# Designing a minibinder against a bacterial ferritin-like protein

The target is a bacterial protein containing a ferritin-like domain, and the sequence here may cover only that domain.

Target sequence: MEEVSYDFNNVETFNVVSDVFSQAITGELIGMSNFASLSGTIEDPYEKMEAVEHADSERHHAEGFLACSKKMGLNTKVNLNGEYWKSVREVFLKYAEKNDFISCLIIQEVMLESFAVSMYTDVGNALGGFPGELFLAIADEEKEHMEHSTEILQEELQKDPEGFISKFETIHFDCMTILSQFSATQDLRGHCGVCNGECMKNSLHHIGLDSVIMRGNALNLYAEALDKIGIPGDKSMVWIAKLPA

Its site is a mostly helical surface near the C-terminus, with both hydrophobic and charged side chains. The binder is a 93-residue minibinder that faces it with helices 2 and 3.

Starting binder: DDDDDDDDEDDDDDEERYERIRREAREKIREAEKALEESNHVDDEEADRIRRKLDFLLFILNVLIRKESPDDAERLYKSFAKDVDKIVEAIRR

This is the structural model for those sequences.
């Protein structure tokens, strides 16, 4: 058995690890549902098939987290209708209903994935052992999805720089407002509905994590993603500074 | 015993802690920029990417510390400093 950084004889540690898995599983299932819905509305055959491939990737991640959670004996919960995840899905569906594949990529593969990659990396490094390795492996796969989407978005930017930046800004405030509030919220119980005891964010210290640092890591990864796409720094910095949370 | 919660005094002490963080962060960035200037193995395109990364790191730190207690801001700074140190290590490799 590989060495791990947690001790399940401590109920607070068991609860926070359970809640972290619950959040990861819920997020992956939301991503799966988002792309499955997109595949039903997209007319272009290659984009339709790509949406299914994205949904299948999220399914694989959810399966991995579920299997690991079961192996560890965790008490995981799934809530697809919590205020936070419902709002994220509503924003995604707004663009999916318009057959807007590019906007859906921005929402999922840049904005949501920035938070997922950051969270999974921090959790993976904190947990160690096979659960830590799972989080890190999934984070690496999400990074590959982000890199692929960056290439697509770079091409779209070059086709119509002013139009693309205007579109991205609209999506940024539609989606990142929700994500930044989620990352800043000190008590998720009213927003996610999956915590076993006290809010996960108030318990992360039991596994050596700091929610303030994790929020900073997510925003830094998002800023880097914007830079890689080619969004000018003088625009992206203003967008981030104007987020309400 | 140094926990004096008088509002006006706490605000002044907090602002000094934030200013120290901002000053130290700027110094950290200057060190990284100097390391980048001294490198002869980083091409111009890579150097520009590193400068933008450093700009974003400093900017995000400044945005976040405005919303945090001085204690939380100091933890943010330590994380920022580690990130900058990793960049400097990569430059010198």
């Amino acid at each position: 058995m590989e060495e791990v950084s947690y001790d399940f004889n401590n109920v607070e540690t068991f609860n926070v690890v359970s809640d972290v898995f619950s959040q990861a599983i819920t997020g992956e299932l939301i991503g799966m549902s988002n792309f499955a819905s997109l595949s039903g509305t997209i007319e272009d055959p290659y984009e339709k098939m790509e949406a299914v491939e994205h949904a299948d990737s999220e399914r694989h991640h959810a399966e991995g987290f579920l299997a690991c959670s079961k192996k560890m004996g965790l008490n995981t919960k799934v809530n697809l209708n919590g205020e936070y995840w419902k709002s994220v899905r509503e924003v995604f569906l707004k663009y999916a209903e318009k057959n807007d594949f590019i906007s859906c990529l921005i929402i999922q593969e840049v904005m949501l994935e920035s938070f997922a990659v950051s969270m999974y990396t921090d959790v993976g490094n904190a947990l160690g052992g096979f659960p830590g390795e799972l989080f890190l492996a999934i984070a690496d796969e999400e990074k590959e999805h982000m890199e692929h989407s960056t290439e697509i978005l770079q091409e779209e930017l070059q086709k119509d720089p002013e139009g693309f930046i205007s579109k991205f800004e609209t999506i940024h405030f539609d989606c990142m407002t929700i994500l930044s509030q989620f990352s800043a919220t000190q008590d998720l119980r009213g927003h996610c509905g999956v915590c076993n005891g006290e809010c996960m964010k108030n318990s992360l210290h039991h596994i050596g994590l700091d929610s303030v640092i994790m929020r900073g890591n997510a925003l830094n990864l998002y800023a880097e993603a914007l830079d890689k796409i080619g969004i000018p720094g003088d625009k992206s910095m203003v967008w981030i500074a104007k987020l309400p949370a | 015993d140094d926990d004096d919660d008088d509002d006006d005094e706490d605000d002044d002490d907090d602002e000094e802690r934030y200013e120290r963080i901002r000053r130290e962060a700027r110094e950290k960035i200057r060190e990284a920029e100097k390391a980048l200037e001294e490198s002869n193995h980083v091409d111009d395109e890579e150097a520009d990417r590193i400068r933008r990364k450093l700009d974003f790191l400093l900017f995000i730190l400044n945005v976040l510390i405005r919303k945090e207690s001085p204690d939380d801001a100091e933890r943010l700074y330590k994380s920022f400093a580690k990130d900058v140190d990793k960049i400097v290590e990569a430059i010198r490799r």

Site residues are numbered from 210 upward, and all lower numbers below belong to the binder. Every structure and outcome here is computed, and none is measured. Each round mutates the best design so far, called the reference, and is compared with it.

## Helix 2 and the loop that follows it

The short version for round 1, glutamate 68 to isoleucine: much worse predicted binding. Glu68, in the loop between helices 2 and 3, rests against the target's Val212 and forms a salt bridge with Arg215. Isoleucine keeps only the Val212 contact. Losing the charge may contribute, though a branched hydrophobic residue could also suit this loop poorly.

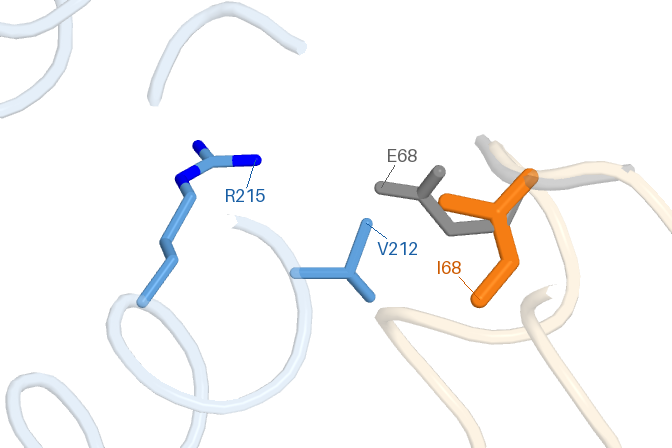
Glutamate 68 to isoleucine near Val212 and Arg215, with the old side chain gray, the new one orange and target residues blue. The close-ups each come from a single predicted structure, whose polar contacts are dashed; the text counts only contacts that most of the models share.

With round 2's leucine 57 to lysine, the binder is predicted to track the reference closely. Leu57 on helix 2 lies against the target's Asn220, which lysine only grazes. Lys53 picks up Glu224 while Ile60 loses Ile240, so small shifts may cancel. Leucine stays.

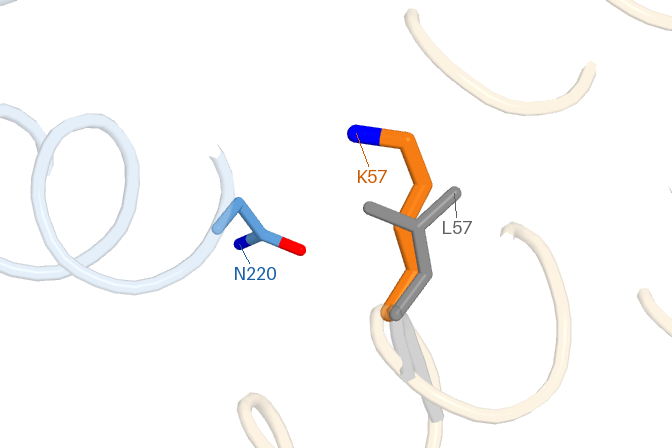
Leucine 57 to lysine beside the target's Asn220.

After phenylalanine 56 to tyrosine in round 3, the modelled binder holds the target more tightly than the reference does. Both rings sit on the target's Ala223, Asp227 and Met237, so the contacts do not explain the gain. A hydroxyl may simply suit this partly polar patch. The Tyr56 design becomes the reference.

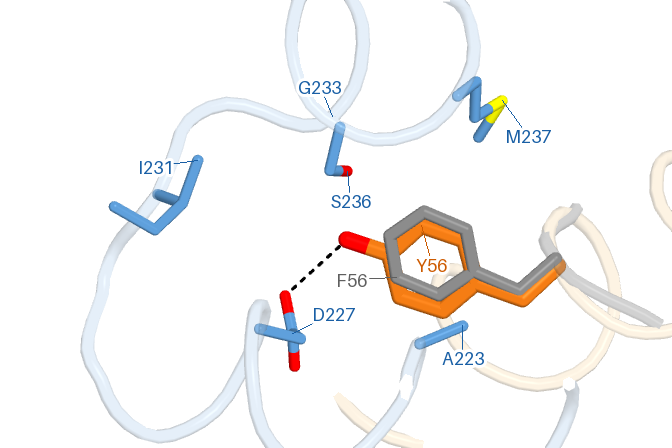
Phenylalanine 56 to tyrosine, with target residues including Ala223, Asp227 and Met237.

Round 4 combines isoleucine 60 to alanine, lysine 67 to leucine and arginine 75 to asparagine, and the variant is predicted to engage the target far less strongly. In the reference, Ile60 covers the target's Leu219 and Asn220, Lys67 touches Ala245, and Arg75 on helix 3 pairs with Asp210. The variant has no reliable placement on the target. Lost packing and a lost salt bridge are both plausible causes, and this round cannot separate them.

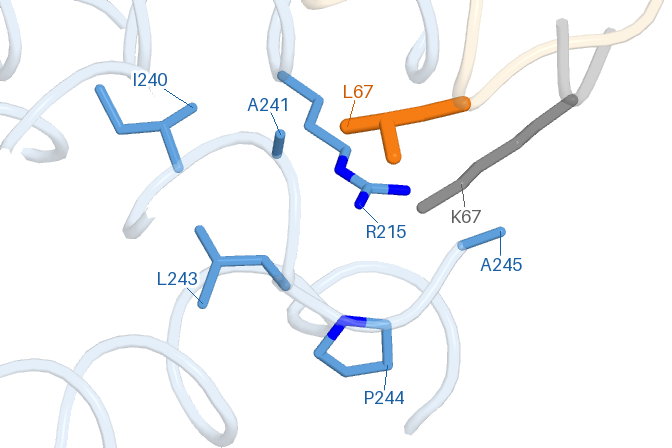
Lysine 67 to leucine, with target residues including Arg215, Pro244 and Ala245.

Per the model, round 5's phenylalanine 59 to histidine, lysine 67 to aspartate and aspartate 72 to asparagine together probably enhance recognition of the target. Phe59 lies on the target's Met237 and Ala241, whereas histidine keeps only Met237 and hydrogen bonds to its backbone. Asp67 still touches Ala245, Asn72 on helix 3 still touches Val212, and Leu76 gains Ile213.

The hydrogen bond may help, as may removing a positive charge near Arg215, but no single mutation can take the credit. Glu68 loses its salt bridge here, which suggests that this bond alone does not account for round 1. All three mutations enter the reference.

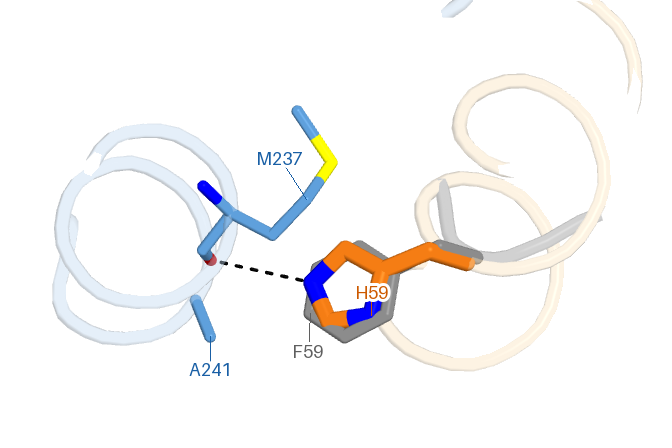
Phenylalanine 59 to histidine beside the target's Met237 and Ala241.

## Helix 3 and the surface away from the target

The short version for round 6, arginine 75 to glutamine: binding is expected to be much worse. Arg75 forms a salt bridge with the target's Asp210, and with glutamine the binder finds no dependable docked position. A neutral amide apparently cannot replace the long, positive side chain. That would also fit round 4, where this position is asparagine.

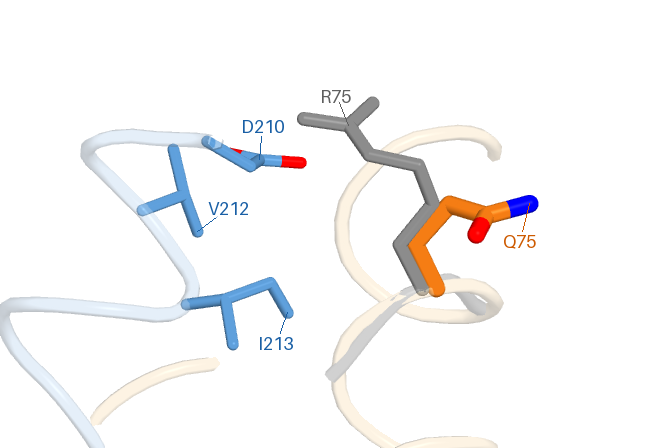
Arginine 75 to glutamine, laid onto the earlier design's pose, with the target's Asp210, Val212 and Ile213.

As long as round 7's serine 79 to glycine is included, the binder is expected to underperform the reference. Ser79 sits against the target's Ile213, while glycine makes no lasting contact. Leu76 also loses Ile213, although Arg75 now reaches it. Glycine probably leaves a gap, and its flexibility may loosen helix 3.

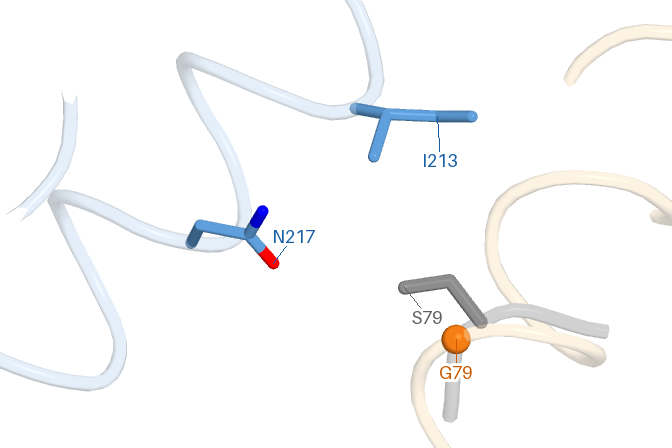
Serine 79 to glycine near the target's Ile213 and Asn217.

After lysine 78 to alanine in round 8, the predicted hold on the target is about as tight as the reference's. Although it is on helix 3, neither side chain stays in touch with the target, which probably explains the tolerance. The mutation is not kept.

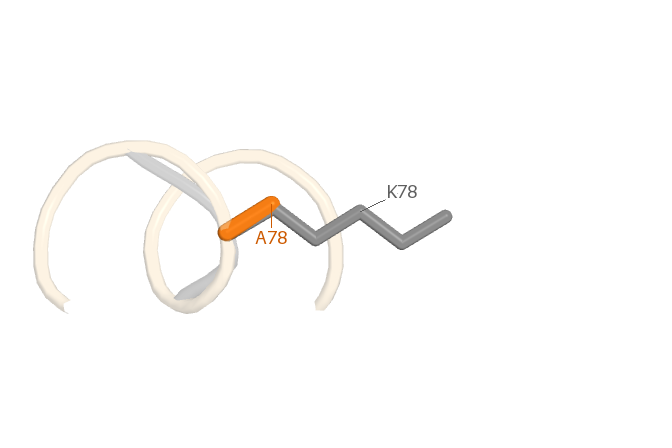
Lysine 78 to alanine, with no target residue close enough to draw.

Round 9's glutamate 37 to aspartate variant is computed to engage the target about as strongly as the reference. This helix 1 position is off the interface before and after, and the swap preserves its charge. Glu37 stays.

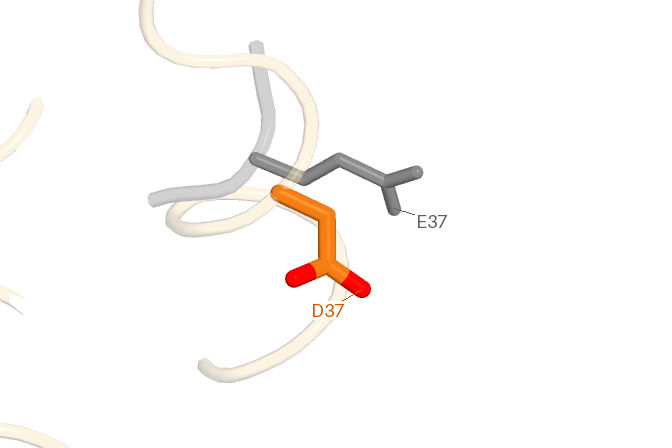
Glutamate 37 to aspartate, with no target residue near enough to show.

## Along the face of helix 2

Per the model, round 10's aspartate 5 to glutamate, aspartate 48 to glycine and valine 63 to tyrosine probably leave recognition intact. Positions 5 and 48 make no sustained target contact in either form. Val63 touches the target's Ala241, while tyrosine also reaches Leu219 and Ile240 and hydrogen bonds to Arg215 and the backbone of Leu243 and Pro244. Leu64 gains Gly216, but His59 loses its hydrogen bond.

The extra contacts bring no net predicted gain, perhaps because that lost bond or a glycine in helix 2 offsets them. None of the three mutations is kept.

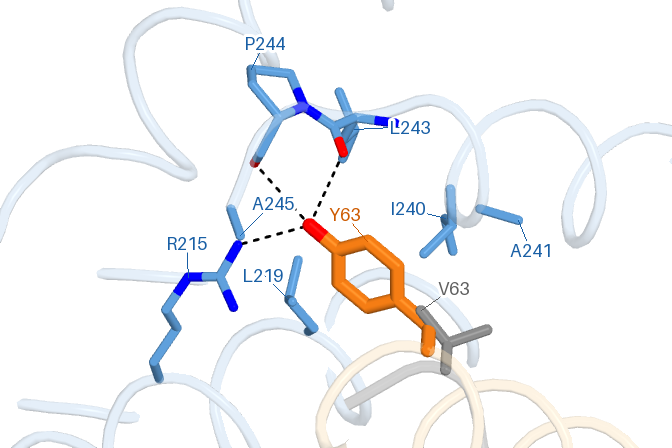
Valine 63 to tyrosine, with target residues including Arg215, Leu219, Ile240 and Ala241.

The short version for round 11, arginine 52 to tyrosine: binding is predicted to be far weaker. Arg52 lies against the target's Asp227 and forms a salt bridge with it. Tyrosine still touches Asp227 and adds Gly233, but that packing seems a poor substitute for the opposite charge.

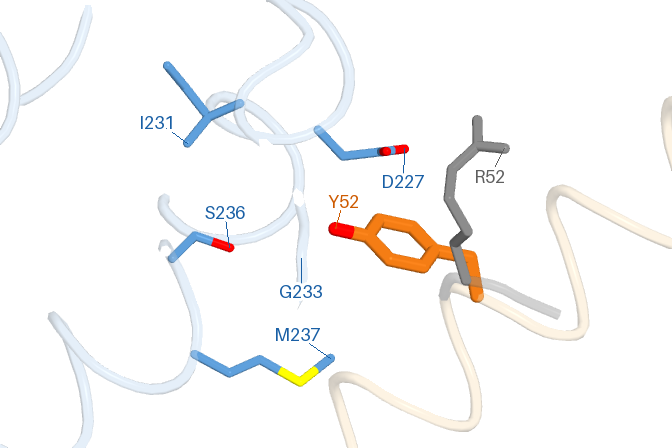
Arginine 52 to tyrosine, with target residues including Asp227 and Gly233.

With tyrosine 56 to glutamate in round 12, the binder is predicted to fall far short of the reference. In the current reference, Tyr56 spans the target's Asn220, Ala223, Glu224 and Met237. Glutamate keeps only Ala223 and Met237 and puts a negative charge close to Asp227. Repulsion is the likely cost, and a new salt bridge from Lys53 to Glu224 does not make up for it.

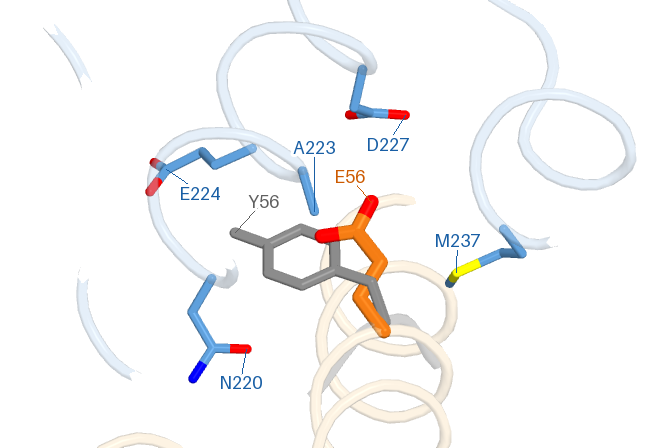
Tyrosine 56 to glutamate among the target's Asn220, Ala223, Glu224, Asp227 and Met237.

After tyrosine 56 to asparagine in round 13, the modelled binder holds on about as tightly as the reference. Like glutamate, asparagine packs only against the target's Ala223 and Met237, and Lys53 again pairs with Glu224. The neutral amide, however, hydrogen bonds to Asp227. The comparison suggests that round 12's penalty comes mainly from charge and that a ring is optional here. Tyr56 stays.

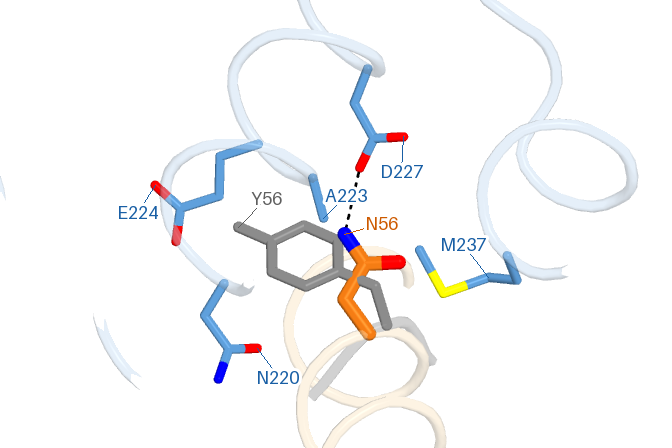
Tyrosine 56 to asparagine, with target residues including Ala223, Asp227 and Met237.

Round 14's arginine 52 to histidine variant is predicted to engage the target much less strongly. Histidine touches the target's Asp227 and hydrogen bonds to it, but the salt bridge is gone. Tyr56 gains a hydrogen bond to Glu224, and Ile60 trades Leu219 for Ala223. Histidine is shorter than arginine and mostly uncharged, so this result and round 11 both point to a need for positive charge with reach.

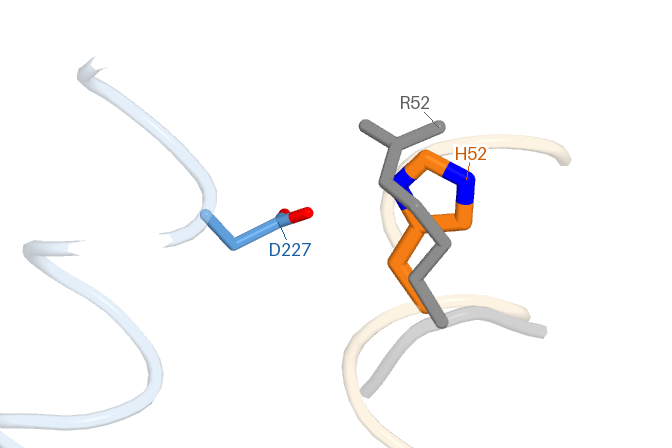
Arginine 52 to histidine beside the target's Asp227.

Per the model, round 15's aspartate 44 to proline, tyrosine 56 to histidine and histidine 59 to valine together probably impair recognition. Position 44 remains clear of the target. His56 keeps the target's Ala223 and Met237 but exchanges Asn220 and Glu224 for Asp227. Val59 touches Met237 without the backbone hydrogen bond, while Leu57 loses Asn220 and Ile60 loses Ile240. Thinner packing, the missing bond or a proline in helix 2 could each contribute, and the set is dropped.

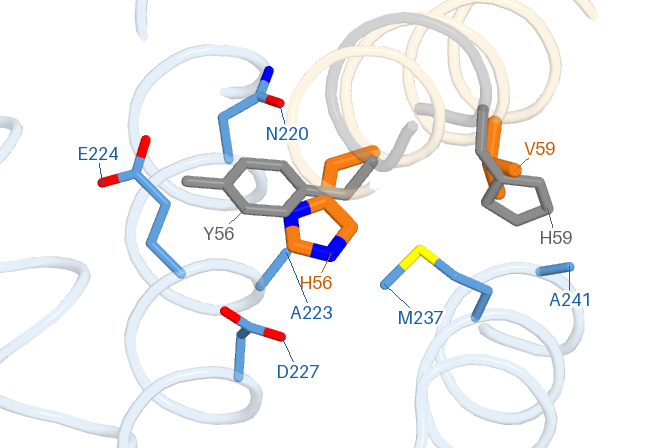
Tyrosine 56 to histidine and histidine 59 to valine, with target residues including Ala223, Asp227, Met237 and Ala241.

## The hydrophobic contacts of both helices

The short version for round 16, leucine 76 to valine: essentially no change in predicted binding. Leu76 on helix 3 covers the target's Val212 and Ile213, and the shorter valine reaches only Val212. Ile60 loses Ile240 and Asn72 loses Val212, but Leu64 gains Val212 and Gly216, which may compensate. Leu76 stays.

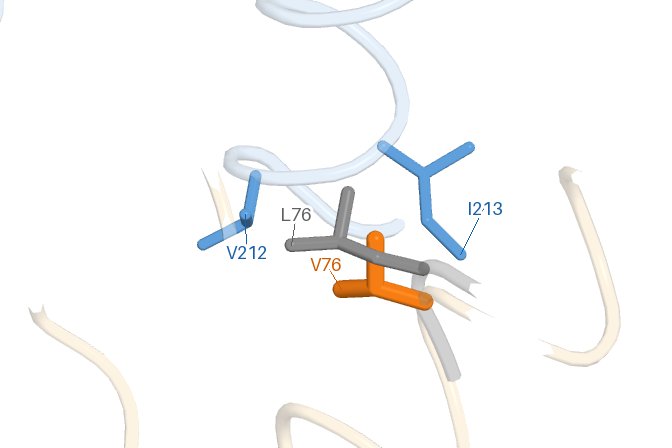
Leucine 76 to valine beside the target's Val212 and Ile213.

With round 17's isoleucine 60 to leucine, leucine 76 to phenylalanine and aspartate 83 to glutamate, the binder is expected to underperform the reference badly. In the reference, Ile60 rests on the target's Leu219, Asn220 and Ile240, Leu76 rests on Val212 and Ile213, and Asp83 just brushes Asn220. The variant cannot be placed with confidence. A different shape at 60 or extra bulk at 76 might disturb the fit, but neither is tested alone.

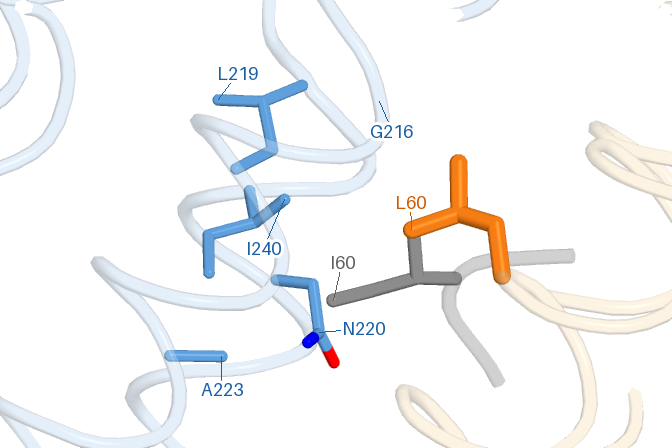
Isoleucine 60 to leucine, with target residues including Leu219, Asn220 and Ile240.

After leucine 57 to tryptophan, isoleucine 60 to valine and aspartate 67 to glutamate in round 18, the predicted hold is far looser than the reference's. Trp57 keeps the target's Asn220 and adds a hydrogen bond to Glu224, and Glu67 still touches Ala245. Val60 keeps Leu219 and Asn220 but no longer reaches Ile240. Lys53 gains Glu224, Tyr56 shifts from Glu224 to Asp227, and Leu76 loses Ile213.

The Ile240 and Ile213 contacts also vanish harmlessly in round 16, so their loss does not explain this result. A bulky tryptophan beside a smaller valine may seat helix 2 poorly.

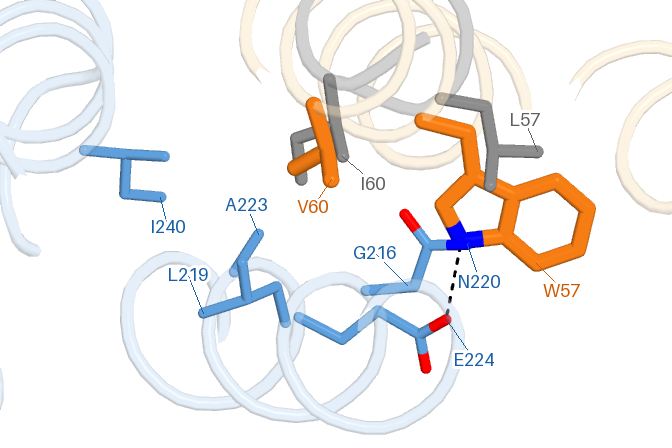
Isoleucine 60 to valine and leucine 57 to tryptophan, with target residues including Leu219, Asn220, Glu224 and Ile240.

## The whole interface

The best design is the round 5 reference, which carries Tyr56, His59, Asp67 and Asn72. It is predicted to bind better than the starting design, and its interface is modelled with confidence.

Final binder: DDDDDDDDEDDDDDEERYERIRREAREKIREAEKALEESNHVDDEEADRIRRKLDYLLHILNVLIRDESPDNAERLYKSFAKDVDKIVEAIRR

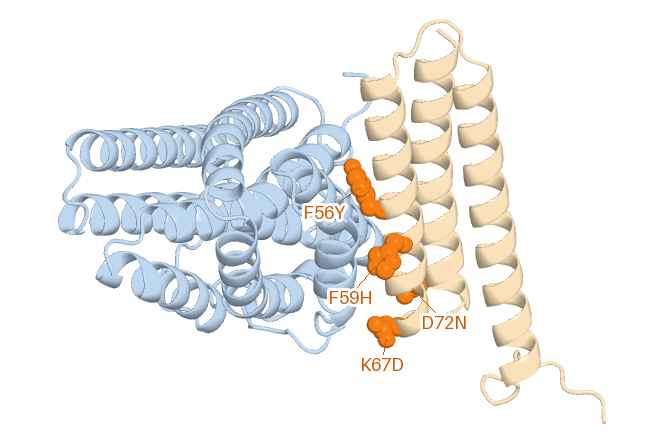
The final complex, with the target pale blue, the binder pale orange and side chains that differ from the start as orange spheres.

The predictions favor a binder with arginines at 52 and 75, paired with the target's Asp227 and Asp210. Every neutral replacement tried at either position comes with a large predicted loss. Between them, the predictions favor isoleucine at 60 over Leu219 and Ile240, although that position only ever changes alongside others. On helix 3, leucine or valine at 76 suits Val212, and serine at 79 is preferred to glycine against Ile213.

At 56, the predictions favor a neutral side chain with a polar group, either tyrosine or asparagine, and disfavor a negative charge beside Asp227. His59, Asp67 and Asn72 are supported as a set, and the loop does better with Glu68 than with isoleucine. Positions 37, 57 and 78 tolerate the single swaps tried. Added contacts alone are a poor guide here, and the predictions favor preserving the two arginine salt bridges and the fit between them.